The target was bile-acid 7-alpha-dehydratase from Streptosporangiaceae.

Target sequence: MTDDRLQRLWDVEEIKRLKARYFRHLDAKEWDDFREVFAADARIDIGGVVRTLDEFISLTRAWLGDAVTVHSGSMPEIAVTGPGEAVGIWSMHDYIAFPDDGGPPRGMHGYGHYHETYRQVDGRWRIHTIRLTRLRIDPFEGGIPDV

Starting binder sequence: DIYEEIREEMKEFLLELEKFAAESDDPDNREDLREEFREFFRELAEKFSDDGDISEDELYNLFKYIFYQFFP

This is the structural model for those sequences.
Amino acid sequence: MTDDRLQRLWDVEEIKRLKARYFRHLDAKEWDDFREVFAADARIDIGGVVRTLDEFISLTRAWLGDAVTVHSGSMPEIAVTGPGEAVGIWSMHDYIAFPDDGGPPRGMHGYGHYHETYRQVDGRWRIHTIRLTRLRIDPFEGGIPDV
Amino acid sequence: DIYEEIREEMKEFLLELEKFAAESDDPDNREDLREEFREFFRELAEKFSDDGDISEDELYNLFKYIFYQFFP
Repeated sequence: MTDDRLQRLWDVEEIKRLKARYFRHLDAKEWDDFREVFAADARIDIGGVVRTLDEFISLTRAWLGDAVTVHSGSMPEIAVTGPGEAVGIWSMHDYIAFPDDGGPPRGMHGYGHYHETYRQVDGRWRIHTIRLTRLRIDPFEGGIPDV
Repeated sequence: DIYEEIREEMKEFLLELEKFAAESDDPDNREDLREEFREFFRELAEKFSDDGDISEDELYNLFKYIFYQFFP
């Protein structure tokens, strides 16, 4: 029976859909839906600061404010590592544009990788851990805005 | 070495501020968090302003560059 290989392929596709929801809800600032992408005990490591889910959402909302964002991931290397457990590495790009203040555009592009683990909770895949590593930050002409 | 000193100060600040933020979903509190960030940057600028090799504008740009590294 090849059902195990078919199930792993299906799980990989479901994890791709999960990460697509991460990006869409983050960029649309749909914070309740964004929270549902994660396991309740998720840990998010950005720059060596490890956050709980509540901390991550609160500070991200405060930081982004009214910025227009486009977060994306591509070329995933996803592996199912055991029952209801998986890992993934994504190429990362973000675009963050802060509100127009009459001067040159303020914001940045970021580049790097997402290093993630996933866990099934009640039959649905959730993000359990994220570690974001950055390769590059390219500010817009107007630079990174004052906070 | 100044880069790492600033980075450590920001980590400590963020760890404390994030505990406070996690207890509140008040939209007005989010606006107050931005003011806390600005005050923190002013304090950092004062702390490192006697380094004769870095202008205040360069320090603020370095602060912002380092600060972004902690957010999605």

All structures and effects on binding were computed rather than measured, reflecting how a structure prediction model judged each interface.

## Step 1: L33W

The edit L33W left predicted binding essentially unchanged, and the starting design remained the parent. In the binder's second helix, Leu33 had rested against the target's Ala62, whereas the larger tryptophan reached target Leu59. One hydrophobic contact had apparently been traded for another of similar value.

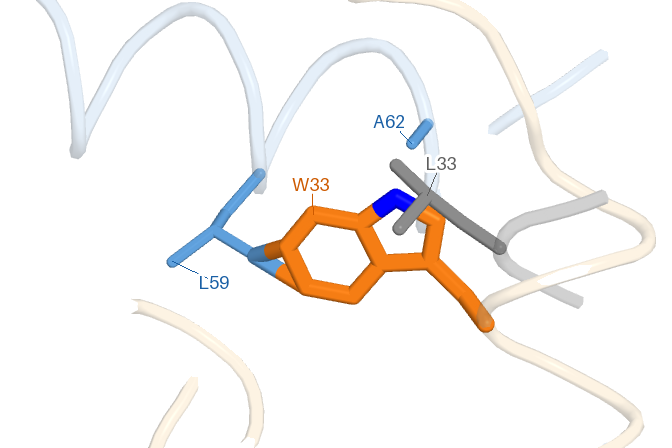
L33W is shown with the old side chain in gray, the new one in orange, and target residues Leu59 and Ala62 in blue. Each close-up shows one of several predicted models, with close polar atoms joined by dashes; some don't hold up in repeat predictions, and the text doesn't count them.

## Step 2: F70V

With F70V, the design was predicted to bind more weakly, and the edit was dropped. Phe70, at the end of the binder's third helix, had lain against target Gly47 and Val49, with its backbone hydrogen-bonded to target Arg51. The variant could not be placed reliably. A short, β-branched valine may have covered this surface less well than the aromatic ring.

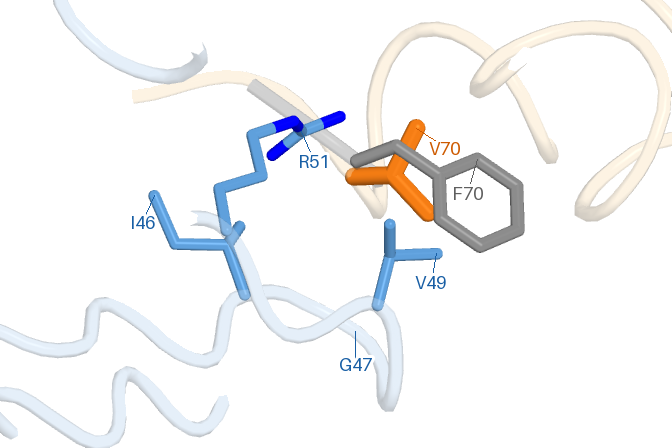
F70V is shown beside target Ile46, Gly47, Val49 and Arg51.

## Step 3: Q69D

Q69D made no appreciable difference to predicted binding and was not retained. Gln69 in the binder's third helix had only grazed the target. Asp69 touched target Ile137 and hydrogen-bonded to target Arg134, but through its backbone, so the new negative charge seemed to add little.

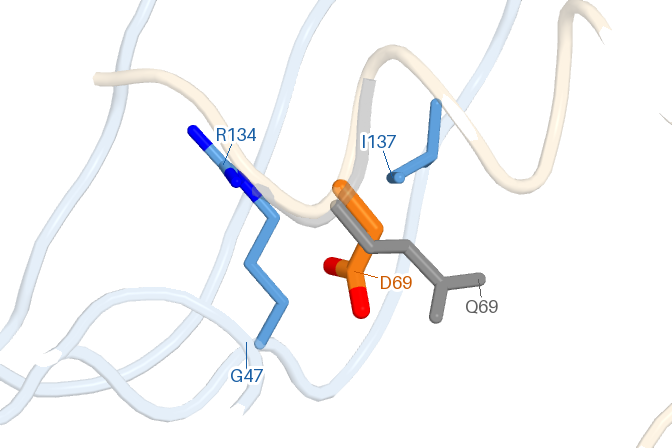
Q69D is shown with target Gly47, Arg134 and Ile137.

## Step 4: A22L/Y60F

The A22L/Y60F variant was predicted to bind more tightly and became the parent. In the binder's first helix, Leu22 met target Glu55 as alanine had, although its longer side chain could plausibly bury more surface. Position 60, in the third helix, made no lasting target contact with either ring, while binder Gln69 settled against target Arg134. The contributions of the two edits could not be separated.

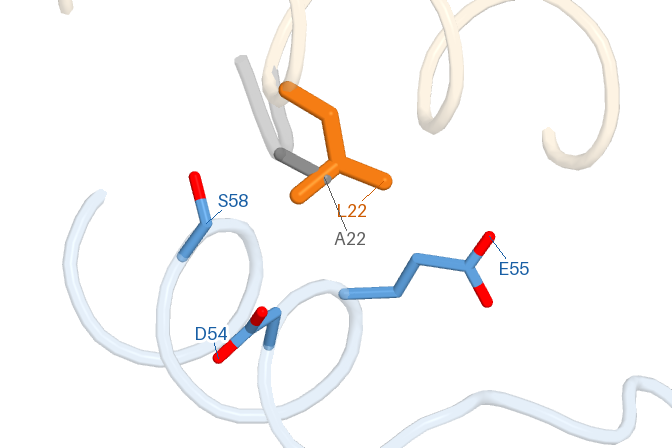
A22L is shown near target Asp54, Glu55 and Ser58.

## Step 5: K11R/E36K/Y65K

By the model, K11R/E36K/Y65K was less likely to bind, so the parent stood. The binder's Lys11 and Tyr65 had contacted target Val49 and Ile137, respectively, while its Glu36 had no regular partner on the target. The edits removed an aromatic ring and added positive charge, but without a dependable model of the complex, the contacts could not identify the cause.

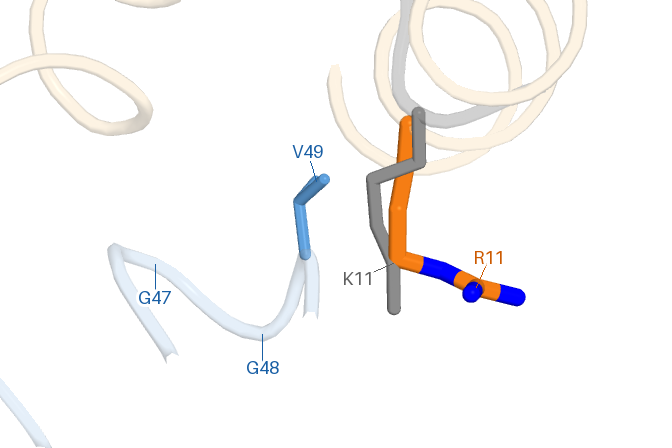
K11R is shown alongside target Gly47, Gly48 and Val49.

## Step 6: F41V/Y68F/F70L

Predicted binding was far weaker with F41V/Y68F/F70L, which was discarded. In the parent, binder Phe41 had touched target Val147, binder Tyr68 had lain against target Met108 and Ile144, and binder Phe70 had covered target Gly47 and Val49. No convincing binding arrangement emerged for the variant. Shrinking two hydrophobic side chains while removing the tyrosine hydroxyl may have loosened several parts of the interface at once.

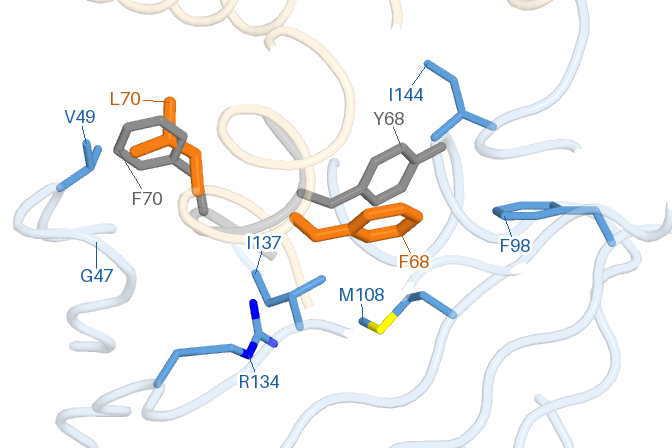
Y68F and F70L are shown with target Gly47, Val49, Phe98, Met108, Arg134, Ile137 and Ile144.

## Step 7: K19N/A21I/F71L

K19N/A21I/F71L gave tighter predicted binding, and all three edits were carried forward. In the binder's first helix, Asn19 scarcely reached target Arg51, but Ile21 engaged target Leu59, Ala62 and Trp63, where alanine had only brushed Ser58. In the binder's tail, Leu71 kept phenylalanine's contact with target Trp63 and its backbone hydrogen bond to Arg134, and also reached target Ile96 and Phe98.

The binder shifted as a whole, bringing its Leu17 and Glu18 against target Trp63, the latter with a hydrogen bond. Fuller enclosure of this tryptophan offered a plausible explanation, though no single edit could be credited.

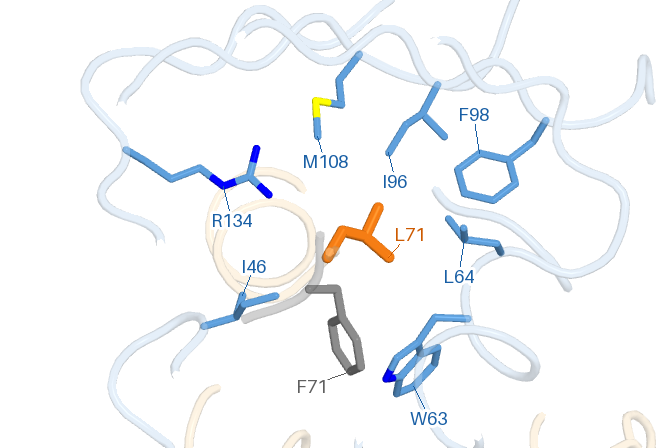
F71L is shown among target Ile46, Trp63, Leu64, Ile96, Phe98, Met108 and Arg134.

## Step 8: K11R/D26Y/R34K/F37K

The model judged K11R/D26Y/R34K/F37K more likely to bind, making it the new parent. Two previously unengaged binder positions joined the interface: Arg11 hydrogen-bonded to the backbone of target Gly47 and Gly48, and the loop residue Tyr26 lay against target Ala62 and Val147. In the binder's second helix, Lys34 preserved arginine's salt bridge to target Asp146, while Lys37 largely gave up phenylalanine's contacts with target Ile144 and Val147. Binder Tyr68 also gained a hydrogen bond to the backbone of target Gly143. Together, the additions appeared to outweigh the lost packing.

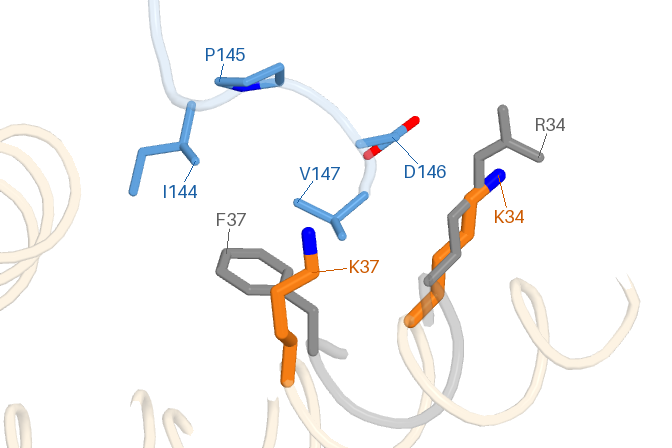
F37K and R34K are shown beside target Ile144, Pro145, Asp146 and Val147.

## Step 9: L15Q/I21L/Y26F

L15Q/I21L/Y26F weakened predicted binding and was set aside. Binder Leu15 had packed against target Val49, which the polar glutamine hardly touched. Binder Leu21 kept isoleucine's partners, while Phe26 retained target Ala62 but exchanged Val147 for Arg61. Reduced hydrophobic contact with the two target valines may have accounted for the decline.

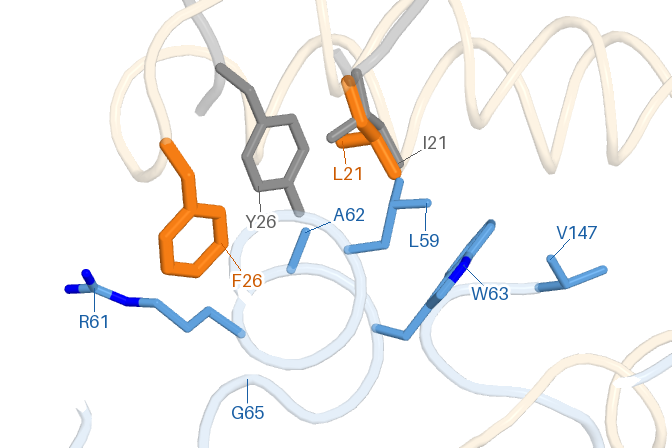
I21L and Y26F are shown with target Leu59, Arg61, Ala62, Trp63, Gly65 and Val147.

## Step 10: L22M

The single edit L22M produced a design predicted to bind more weakly, so leucine stayed. Both side chains contacted target Glu55 and Leu59, leaving the difference unexplained by the contacts. The more flexible methionine may simply have been costlier to hold in place.

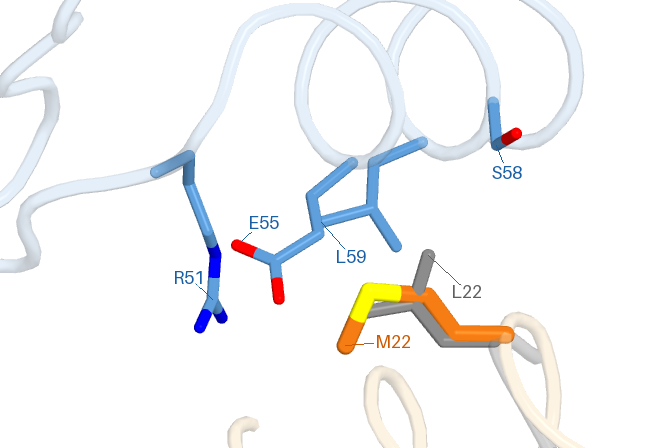
L22M is shown near target Arg51, Glu55, Ser58 and Leu59.

## Step 11: P27E/F48Y/Y65K

With P27E/F48Y/Y65K, the design was about as likely to bind as the parent, by the model, and was not adopted. Binder positions 27 and 48 made no persistent target contact before or after. At position 65, tyrosine's contact with target Ile137 gave way to lysine's with target Pro139, suggesting that an aromatic ring was dispensable there in this background.

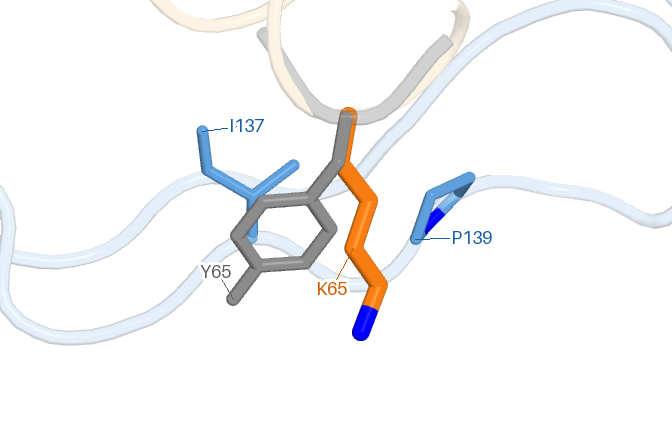
Y65K is shown beside target Ile137 and Pro139.

## Step 12: Y26K/R30S/L71Q

Y26K/R30S/L71Q was predicted to bind far more weakly, and the parent was kept. Binder Tyr26 had touched target Ala62 and Val147, and binder Arg30 had also met Val147, but neither replacement held on to the target. Binder Gln71 retained target Trp63 and the backbone bond to Arg134 while losing Ile96, Phe98 and Met108, a nonpolar group probably ill suited to an amide. The binder also moved, drawing its Glu18 and Ile21 away from target Trp63. Any of these losses could have contributed.

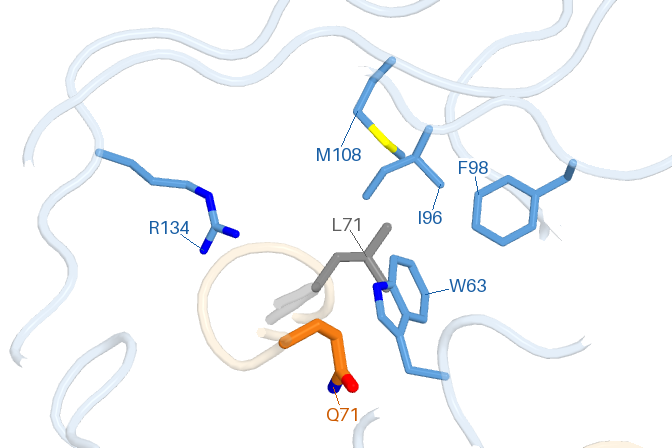
L71Q is shown among target Trp63, Ile96, Phe98, Met108 and Arg134.

## Step 13: L71V

L71V tightened predicted binding and was carried forward. Valine kept the contact with target Trp63 and the backbone bond to Arg134, but gave up leucine's reach to target Ile96, Phe98 and Met108. Meanwhile, binder Tyr68 gained target Phe98 and Ile144, and binder Phe70 met target Trp63, although other contacts lapsed, including that of binder Ile21 with the same tryptophan. A compact hydrophobic residue may have let its neighbours sit better, even though it touched less of the target itself.

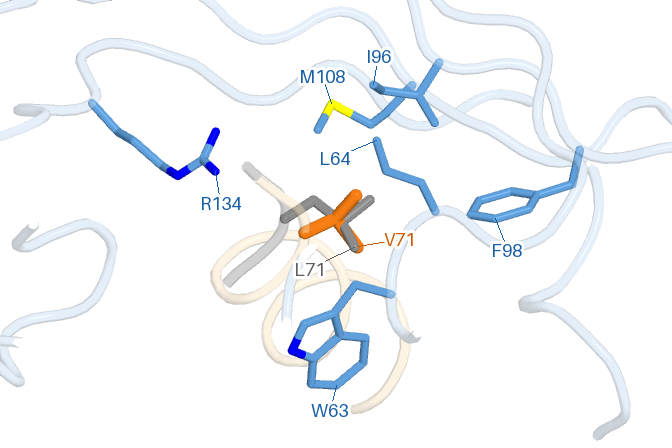
L71V is shown with target Trp63, Leu64, Ile96, Phe98, Met108 and Arg134.

## Step 14: I21M/F67W/Y68Q/F70P

The model rated I21M/F67W/Y68Q/F70P much less likely to bind, and the edits were abandoned. Binder Ile21 had contacted target Leu59 and Ala62, and binder Phe67 and Phe70 had both met target Trp63. Binder Tyr68 had nestled among target residues including Phe98, Met108 and Ile144, hydrogen-bonding to the backbone of Gly107 and Gly143. The variant had no well-defined position on the target. Glutamine probably could not replace the tyrosine's packing, and proline may have distorted the third helix, but neither effect was isolated.

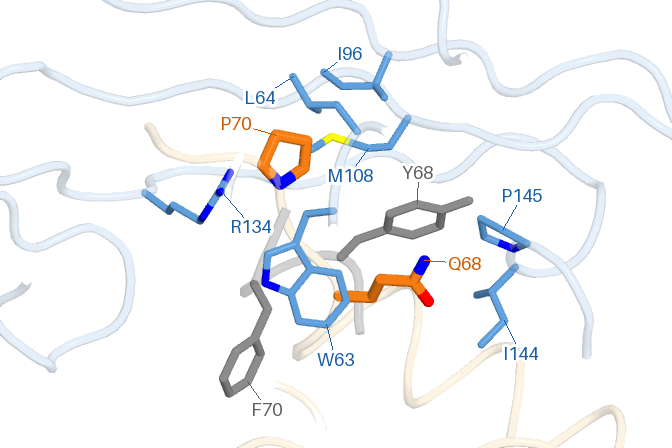
Y68Q and F70P are shown with the variant laid onto the parent's pose, beside target Trp63, Leu64, Ile96, Met108, Arg134, Ile144 and Pro145.

## Step 15: L15K/F60E/F70Y/V71A

A large fall in predicted binding followed L15K/F60E/F70Y/V71A, leaving the parent in place. Binder Leu15 had only skimmed target Val49, whereas binder Phe60 had rested on target Gly143, and binder Phe70 and Val71 on target Trp63. The variant's placement was too uncertain to interpret. Introducing charges at two hydrophobic positions and altering both tryptophan contacts were each possible causes.

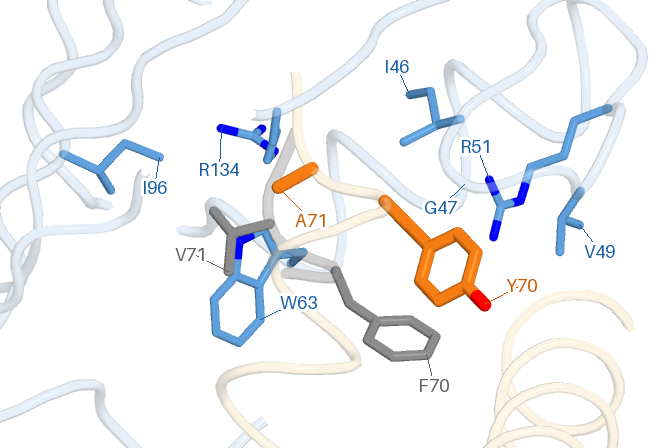
V71A and F70Y are shown with target Ile46, Gly47, Val49, Arg51, Trp63, Ile96 and Arg134.

## Step 16: K37L

After K37L, the design was predicted to bind more weakly, and lysine was retained. In the parent, binder Lys37 had hydrogen-bonded to the backbone of target Pro145 and leaned on Val147. Leucine, whose side chain cannot donate a hydrogen bond, touched target Ile144 instead. Binder Tyr68 lost both that isoleucine and its bond to target Gly143, suggesting that the new hydrophobic contact displaced more useful interactions.

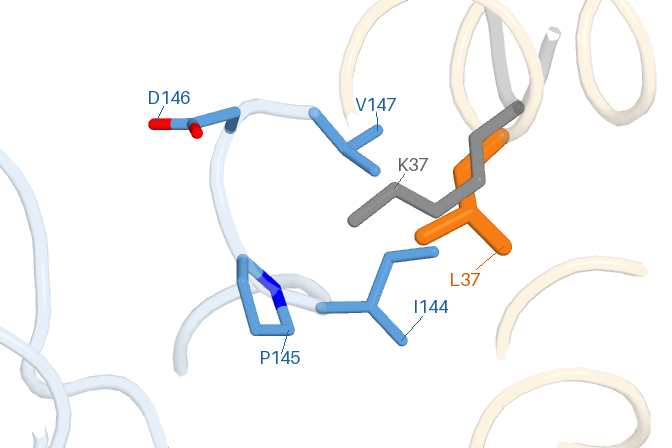
K37L is shown alongside target Ile144, Pro145, Asp146 and Val147.

## The final design and the target's preferences

The best design arose in step 13 and carried K11R/K19N/A21I/A22L/D26Y/R34K/F37K/Y60F/F71V. It was predicted to bind far more tightly than the starting design, with a confidently modelled interface.

Final binder sequence: DIYEEIREEMREFLLELENFILESDYPDNREDLKEEKREFFRELAEKFSDDGDISEDELFNLFKYIFYQFVP

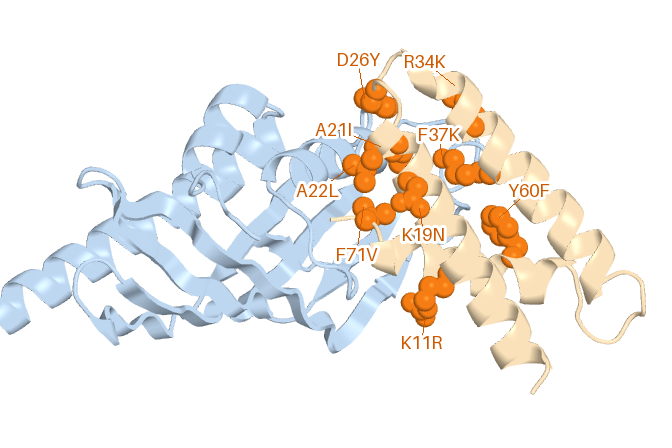
The final complex is shown with the target in pale blue, the binder in pale orange, and side chains that differ from the start as orange spheres.

The predictions favored a binder that gathered hydrophobic side chains around the target helix bearing Leu59, Ala62 and Trp63. Binder Leu17, Phe67, Phe70, Val71 and Pro72 met the tryptophan, while Ile21, Leu22 and Tyr26 covered adjoining parts of that helix. Binder Glu18 supplied the polar complement, with a hydrogen bond to target Trp63 and a salt bridge to target Arg51. Single edits in the binder supported phenylalanine over valine at position 70, valine over leucine at 71, and leucine over methionine at 22.

Along the target's strands and C-terminal loop, the predictions favored packing combined with hydrogen bonds involving the backbone. Binder Tyr68 offered both an aromatic ring and a hydroxyl, Lys37 provided a long donor side chain for target Pro145, and the backbones of Gln69 and Val71 engaged target Arg134. By the model, leucine at binder position 37 was best avoided. So too, on the less direct evidence of combined edits, were replacing Tyr26 or Tyr68, putting proline at position 70, and making position 71 polar or as small as alanine.